# Reading a minibinder interface on a TfoX N-terminal domain

A tryptophan on a β-strand marked the binding site of this target, a TfoX N-terminal domain-containing protein from Tersicoccus. Around it lay a hydrophobic patch rimmed with lysines and arginines. All structures and binding changes here came from prediction, not from laboratory measurement.

Target sequence: MGSGAELFERIAGDVATGPGVTRGRMFHAPDLRVHGKVFAFVGRDGRLIVKLPPERVQQVLAEGEGDLVELGGRRMREWVGLCGAASGDGAPDGAAAEGPGAGTGVERRWRAAVDDACAYVRRLHEP

Starting binder, 89 residues: SEEIYKKLLEIFFLGDKLLDKIEKETGINMEKNVGPLDENSYLIQMTMGEDSIIFIFNDEEKLLSSIIIPPGGKKDKLEKVKKIVEEAQ

The predicted pose of the binder on its target:
């Protein structure tokens, strides 16, 4: 199990105790869900993929902390991938080397993103 | 394979957009799962309690069919869901 997957499992264990939060399984990877809607998982490339409001996605991109999710030439407006404890094997495009924010730790950034995504998706899907 | 993984992600994101639309238009809260069906088709299963609807898509994201399970379950609600997905094509 890669280091990103281990980090996700630790975060998921804490977050899943929240109201309406459950753990699920996408086709190959575990995920986090609120009211049955997935808000976080780890991609094969080791990035944390989270659902956030478009303005927050843009903020993450502008801060250099992640990348857009892009598949088949389409960009996902409400999803962003955060660089993990980045396996060197699938290394991000080099942003991880030594940015000024690196001192806050990948775990802190991932936990904040997961919390934000949970709150966002919960708000979208409340009656 | 990598190609199947990428297609499953595309189908996952399609399903996410469809669920958002369904909940916005009807208030029906559903959970979804995605999976491959055969080498050229994929499914999205949307579940509401004990009732489900399965949508089958080809690898170009075109809806091929839909199946309500069990037959006659919460059919009125699932027919609304089915119509929304069909009209989104």
């Amino acid at each position: 199990m890669g280091s990103g997957a281990e980090l996700f499992e630790r975060i998921a264990g804490d977050v899943a105790t929240g109201p309406g939060v459950t753990r699920g399984r996408m086709f190959h990877a575990p995920d986090l869900r609120v009211h049955g809607k997935v808000f976080a998982f780890v991609g094969r490339d080791g990035r944390l993929i989270v659902k956030l409001p478009p303005e927050r996605v843009q903020q993450v991109l502008a801060e250099g902390e992640g990348d857009l999710v892009e598949l088949g030439g389409r960009r996902m407006r409400e999803w962003v991938g955060l660089c993990g404890a980045a396996s060197g094997d699938g290394a991000p495009d080099g942003a991880a080397a030594e940015g000024p924010g690196a001192g806050t730790g990948v775990e802190r950034r991932w936990r904040a993103a997961v919390d934000d995504a949970c709150a966002y998706v919960r708000r979208l899907h409340e009656p | 394979s990598e190609e199947i993984y990428k297609k499953l992600l595309e189908i996952f994101f399609l399903g996410d957009k469809l669920l958002d639309k369904i909940e916005k238009e009807t208030g029906i809260n559903m959970e979804k799962n995605v999976g491959p069906l055969d080498e050229n088709s994929y499914l999205i299963q949307m579940t509401m309690g004990e009732d489900s609807i399965i949508f089958i898509f080809n690898d170009e994201e075109k809806l091929l069919s839909s199946i309500i399970i069990p037959p006659g379950g919460k059919k009125d609600k699932l027919e609304k869901v089915k119509k929304i997905v069909e009209e989104a094509q």

The binder laid its first helix across that tryptophan, Trp79, and its neighbors, while a loop and strand ran past the target's Arg33 and Lys37. Every mutation below was in the binder, and each variant was compared with the reference, the best design up to that point.

## 1. F13Y and L19D

F13Y with L19D rendered the binder far less potent in prediction. In the first helix, Phe13 had nestled among the target's Val69, Leu71, Met76 and Trp79, and Leu19 had leaned on its Lys37. Both mutations added polarity to nonpolar contacts, but no reliable pose emerged to show which mattered.

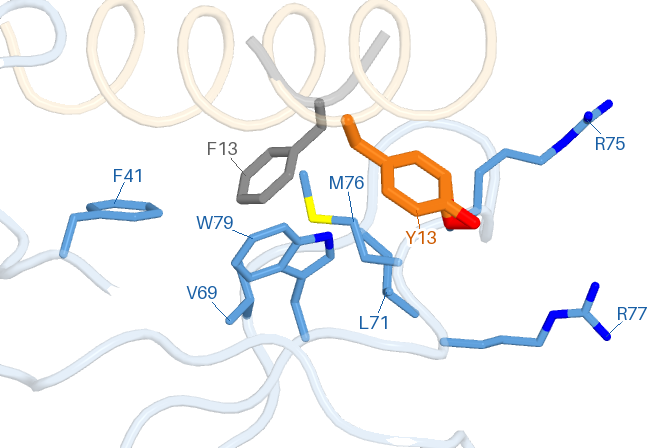
F13Y beside the target's Val69, Leu71, Met76 and Trp79, with the old side chain gray, the new one orange and target residues blue. Here and below, any dashes link polar atoms that lie close in one sampled model; only those that persist from model to model count as bonds in the text.

## 2. Y5D and E31N

In the Y5D/E31N variant, the modelled interaction was greatly weakened, leaving the binder's placement uncertain. Tyr5, early in the helix, had covered the target's Phe27 and His28 and hydrogen-bonded to its Arg44 backbone. Aspartate probably could not replace that ring, and asparagine lacked the charge with which Glu31 had paired with target Arg33.

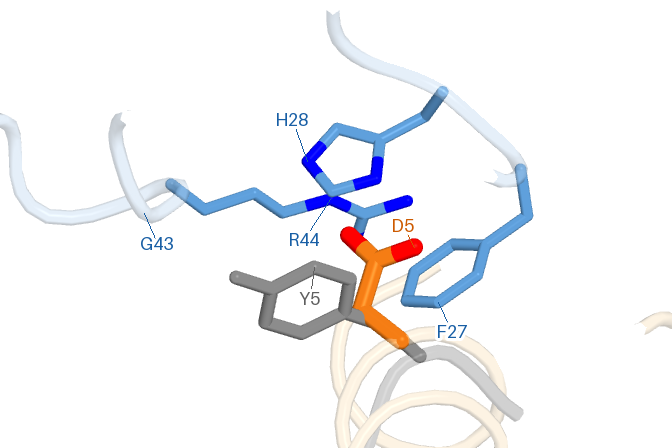
Y5D, laid onto the earlier design's pose, near the target's Phe27, His28 and Arg44.

## 3. E10T and K32R

E10T and K32R, when placed in the reference, left predicted binding about where it was. Thr10 only grazed target Leu71, against which Glu10 had rested. On the first strand, Arg32 brushed target Arg33 without the backbone hydrogen bond Lys32 had made. Neither original contact seemed essential, and the reference stayed.

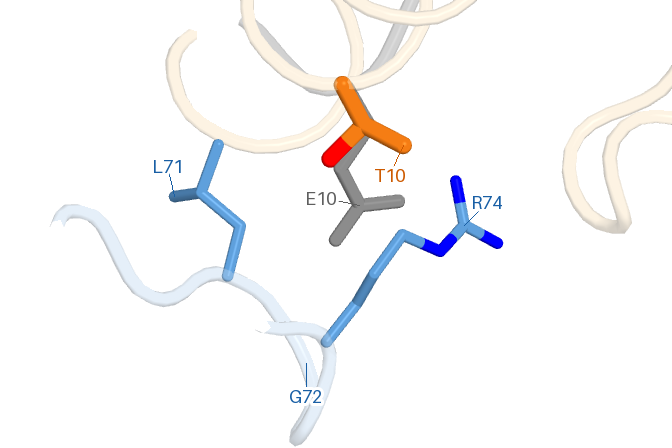
E10T near the target's Leu71, Gly72 and Arg74.

## 4. S1D and K32M

S1D with K32M made the binder a more potent one by prediction. Asp1, like the serine, hardly reached target Arg44, and Met32 kept the backbone bond to target Arg33. Lower positive charge may have suited the basic rim, but the contacts did not explain the gain: Phe12 and Asp16 actually lost touch with target Phe41 and Trp79, respectively. This variant became the reference.

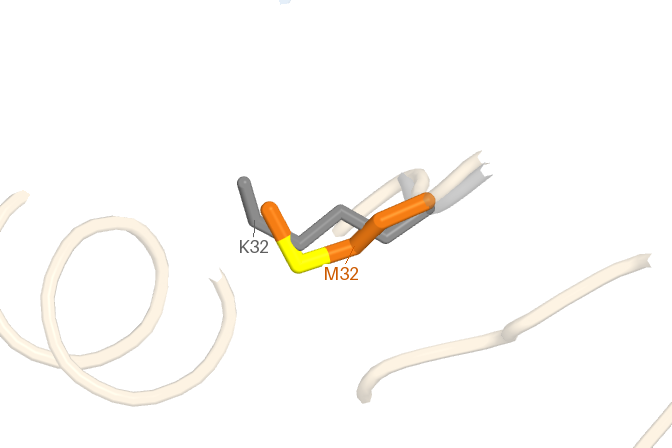
K32M, with no target residue close enough to be drawn.

## 5. I4V, E10D and L19D

In the I4V/E10D/L19D variant, the computed interaction was weakened. Position 4 made no lasting target contact. The shorter Asp10 still touched target Leu71 but lost the salt bridge to Arg74 that Glu10 made in this reference. Asp19 gained a bridge to target Lys37, yet the binder's Asn29 lost its hydrogen bond to that lysine, and Met32 lost its backbone bond. A new ion pair evidently did not guarantee a better interface.

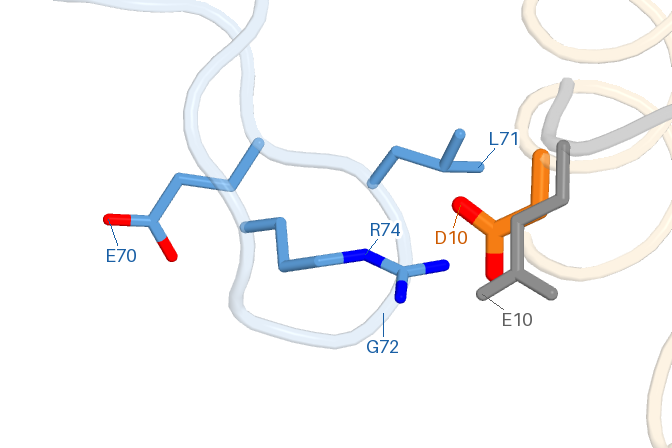
E10D near the target's Glu70, Leu71 and Arg74.

## 6. E10K, M30I and E61G

Introducing E10K, M30I and E61G shifted predicted binding unfavorably. Glu10 and the loop residue Glu61 had both paired with target Arg74. Lysine reversed one charge and glycine removed the other, a plausible source of the loss. Ile30, like the methionine, merely skimmed the target near Lys37.

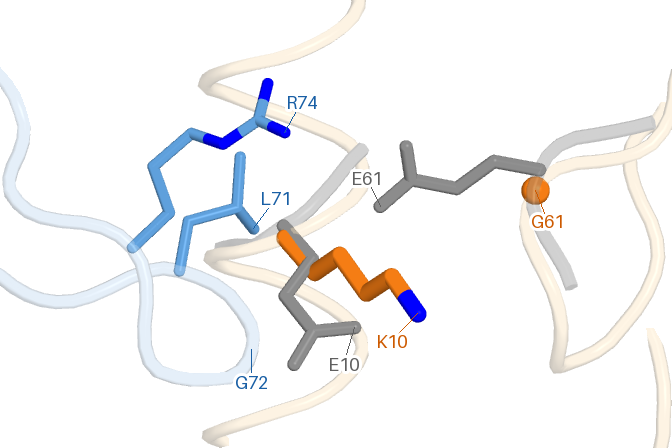
E10K and E61G near the target's Leu71 and Arg74.

## 7. I4V, E10D and L43I

I4V, E10D and L43I together lowered the binder's expected potency. Asp10 held neither Leu71 nor Arg74 of the target, and Met32 again lost its backbone bond. Positions 4 and 43 stayed off the interface, so the shortened acid was the likeliest cause, though it was not tested alone.

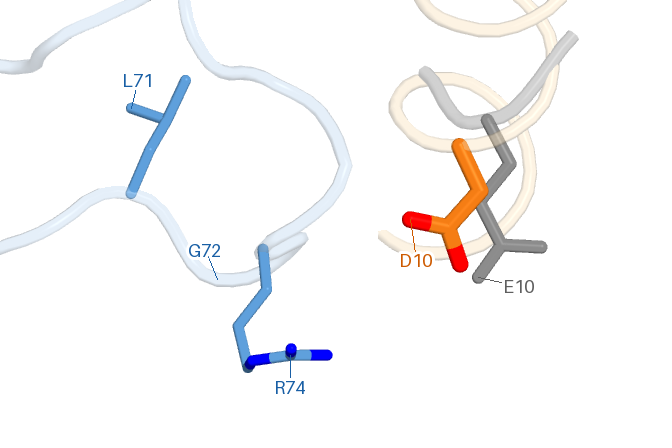
E10D beside the target's Leu71, Gly72 and Arg74.

## 8. Y5K, L8W and L9W

In the Y5K/L8W/L9W variant, the predicted interaction was severely weakened, and no trustworthy complex formed. All three original helix residues had enclosed target Phe27, with Leu9 also reaching Phe41 and Leu71. The tryptophans may have overcrowded this cluster, while Lys5 brought a positive charge toward target Arg44.

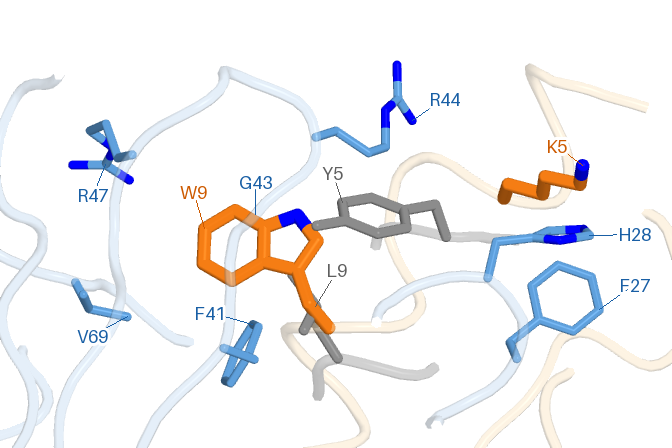
L9W and Y5K near the target's Phe27, His28, Phe41 and Arg44.

## 9. L8M, F12V and E23L

L8M, F12V and E23L shifted modelled binding sharply for the worse. Met8 kept the contact with target Phe27, and Leu23 the one with His125. Phe12, however, had spanned the target's Met26, Val38 and Trp79, whereas valine reached only Met26, probably underfilling the site. The binder's Asn29 and Val34 also lost their target contacts.

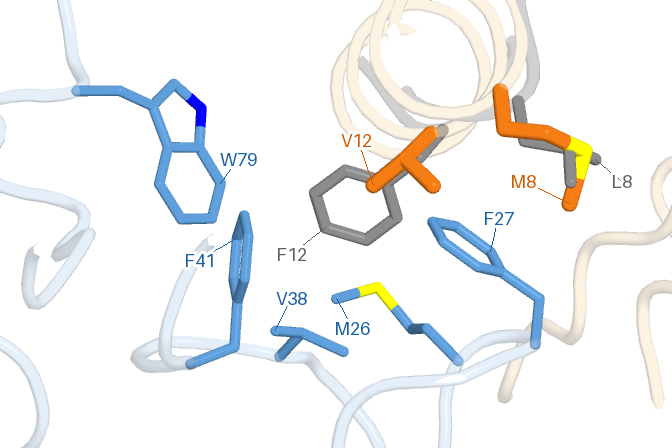
F12V and L8M near the target's Met26, Phe27, Val38 and Trp79.

## 10. E10D and F13K

E10D with F13K left the binder much less potent in the model, with no dependable pose. Besides shortening Glu10, the pair put a charge where Phe13 had sat between target Met76 and Trp79. Burying a lysine there would probably be costly.

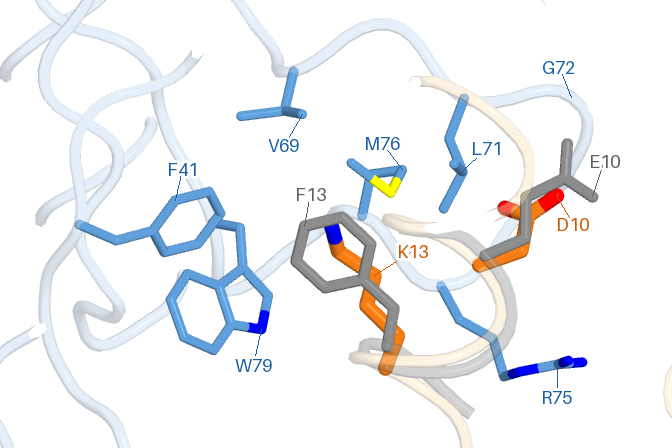
F13K and E10D near the target's Val69, Leu71, Met76 and Trp79.

## 11. F13H, E23D and E61Q

In the F13H/E23D/E61Q variant, the computed interaction was greatly weakened and its geometry unresolved. Histidine offered a smaller, more polar ring than Phe13. Asp23 shortened the side chain that had met target His125, and Gln61 removed a charge facing target Arg74. Every polar replacement of Phe13 had accompanied a large loss, suggesting a nonpolar pocket.

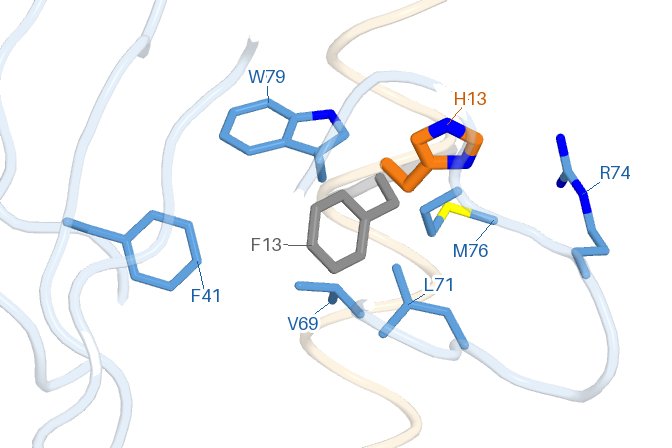
F13H among the target's Val69, Leu71, Met76 and Trp79.

## 12. D16E, L19I and E31R

D16E, L19I and E31R, added to the reference, moved predicted binding steeply downward, and the binder found no convincing position. Glu16 lengthened the helix side chain that had bridged to target Lys51, and Ile19 altered the shape facing target Lys37. Arg31 set like charge against target Arg33. Their separate effects could not be distinguished.

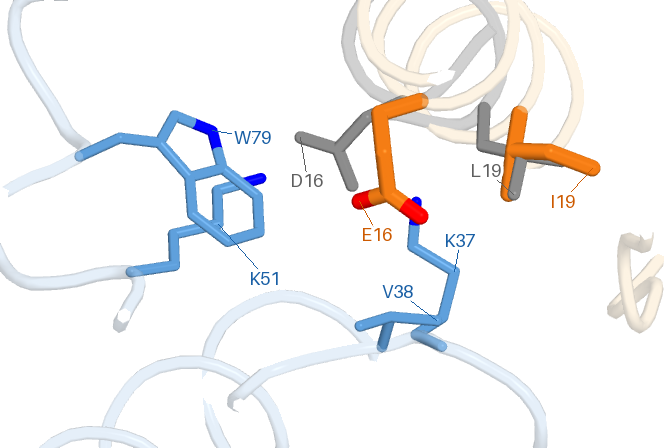
D16E and L19I near the target's Lys37, Lys51 and Trp79.

## 13. E2L, Y5R and L19Y

E2L, Y5R and L19Y rendered the binder far less potent in prediction, with no credible pose. Leu2 removed the acid that had paired with target Arg44, while Arg5 replaced the neighboring ring with a potentially repelling charge. Tyr19 added bulk beside target Lys37.

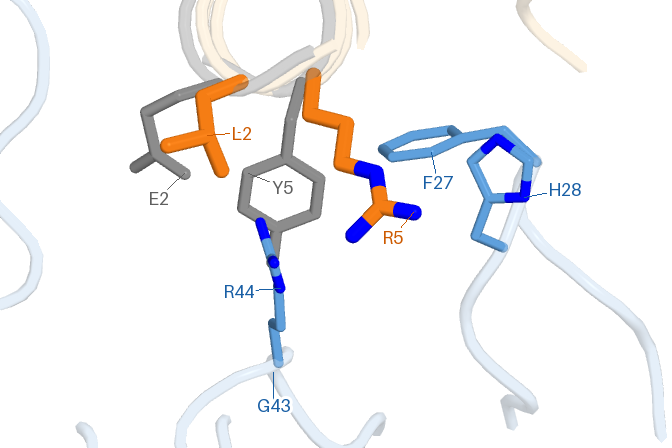
Y5R and E2L near the target's Phe27, His28 and Arg44.

## 14. L8R, F12Y and E31Q

In the L8R/F12Y/E31Q variant, the modelled interaction was much weaker and the docking unreliable. Arg8 put a charge where leucine had met target Phe27, and Tyr12 added a hydroxyl by target Met26 and Val38. Either could have been hard to bury. Gln31 also removed the acid facing target Arg33.

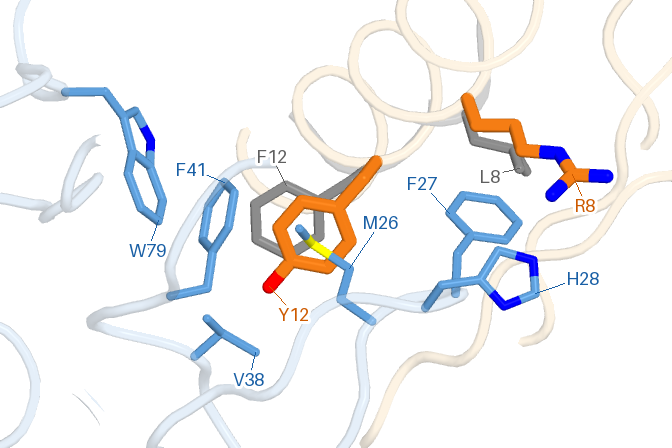
F12Y and L8R near the target's Met26, Phe27, Val38 and Trp79.

## 15. E10D, F12I and V34I

Placing E10D, F12I and V34I in the reference shifted expected binding very unfavorably, and no pose could be trusted. Asp10 shortened the reach toward target Arg74, and Ile34 enlarged a strand residue touching target Phe27. Isoleucine kept position 12 nonpolar, so the loss hinted that phenylalanine's flat shape mattered too.

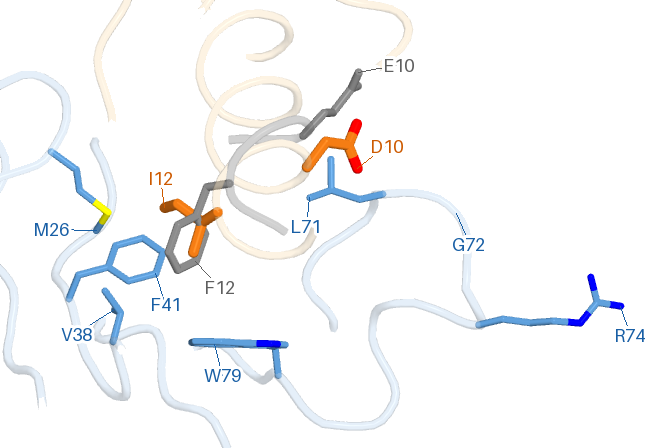
F12I and E10D near the target's Met26, Val38, Leu71 and Trp79.

## 16. E10L and L19V

E10L with L19V raised the binder's predicted potency. Leu10 gave up the bridge to target Arg74 but offered Leu71 a nonpolar partner, while the smaller Val19 still rested against target Lys37. Hydrophobic contact may have more than repaid the lost ion pair, although neither mutation was isolated. Both entered the new reference.

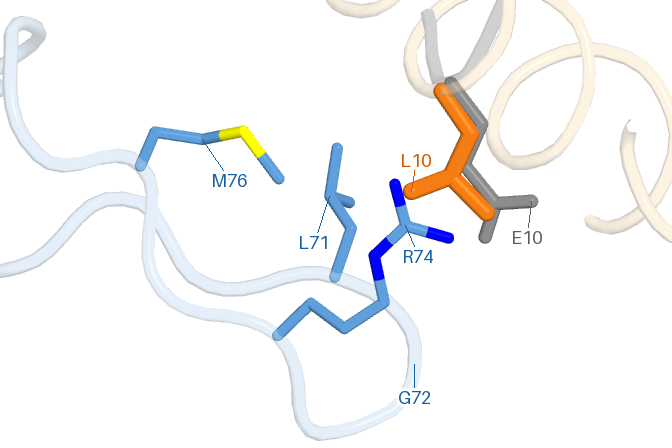
E10L beside the target's Leu71, Arg74 and Met76.

## 17. D16S and N29Y

In the D16S/N29Y variant, the computed interaction was greatly weakened. Ser16 reduced the salt bridge with target Lys51 to a hydrogen bond. In the loop, Tyr29 lay against target His35 and His125 but lost asparagine's bond to Lys37, and the binder's Glu31 parted from target Arg33. The new ring contacts apparently did not offset the polar losses.

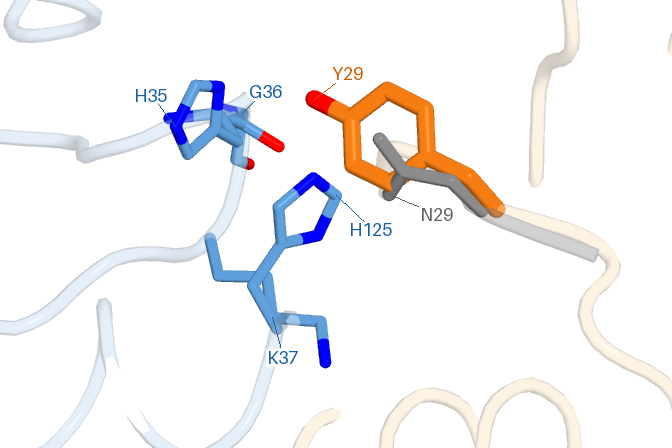
N29Y near the target's His35, Gly36, Lys37 and His125.

## 18. K6R and E31R

K6R and E31R, once in the reference, shifted predicted binding unfavorably. Arg6, like the lysine, only skirted target Leu71. Arg31 still touched target Gly36 but turned a salt bridge with Arg33 into a meeting of like charges, the more probable cause.

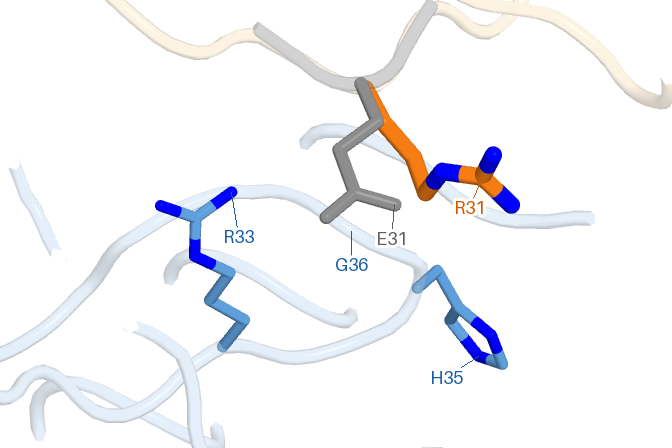
E31R near the target's Arg33, His35 and Gly36.

## 19. N29S, L37K and L43I

N29S, L37K and L43I rendered the binder more potent in the model. Ser29 kept the hydrogen bond to target Lys37 but dropped the one to the His35 backbone. Binder positions 37 and 43, both on strands, had no steady target contact before or after, and Glu31 lost its bridge to target Arg33. The contacts did not account for the gain. All three mutations were retained.

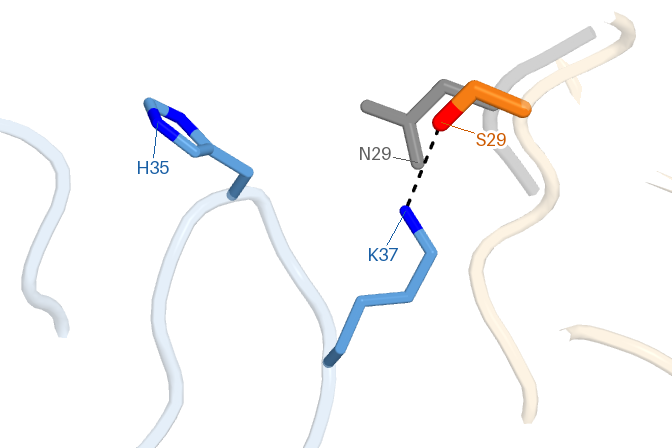
N29S near the target's His35 and Lys37.

## What the predictions favored

Variant 19 was the best overall, with a confidently modelled interface and predicted binding far better than at the start. It carried S1D, E10L, L19V, N29S, K32M, L37K and L43I.

Final binder: DEEIYKKLLLIFFLGDKLVDKIEKETGISMEMNVGPKDENSYIIQMTMGEDSIIFIFNDEEKLLSSIIIPPGGKKDKLEKVKKIVEEAQ

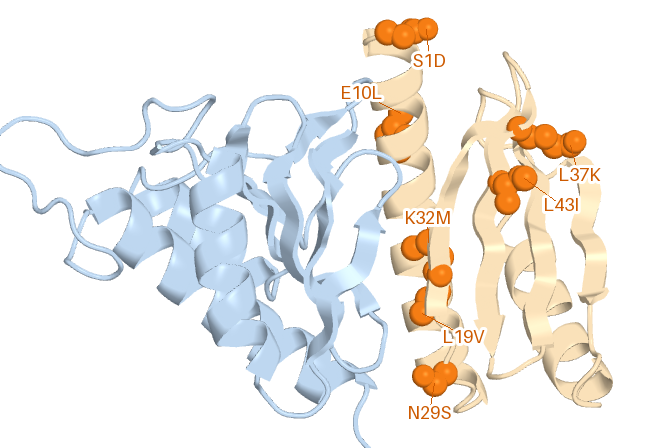
The final complex, with the target pale blue, the binder pale orange and the side chains that differ from the start as orange spheres.

Mutations always came in groups, so these preferences remained inferences. The predictions favored a nonpolar helix face: Phe12 and Phe13 around the target's Trp79, and Tyr5, Leu8 and Leu9 around its Phe27, supported by Val34. Leu10 suited target Leu71, and the compact Val19 suited target Lys37.

At the rim, they favored binder acids facing target bases: Glu2 with Arg44, Asp16 and Asp20 with Lys51, Glu23 with Lys37 and His125, and Glu61 with Arg74. A small polar residue at binder position 29 served target Lys37. Glutamate remained preferable at position 31, even though its salt bridge proved dispensable.

The changes to avoid were polar or smaller replacements for the two phenylalanines, loss of the Tyr5 ring, great bulk or charge around target Phe27, aspartate at binder positions 10 and 19, and positive side chains facing the target's arginines.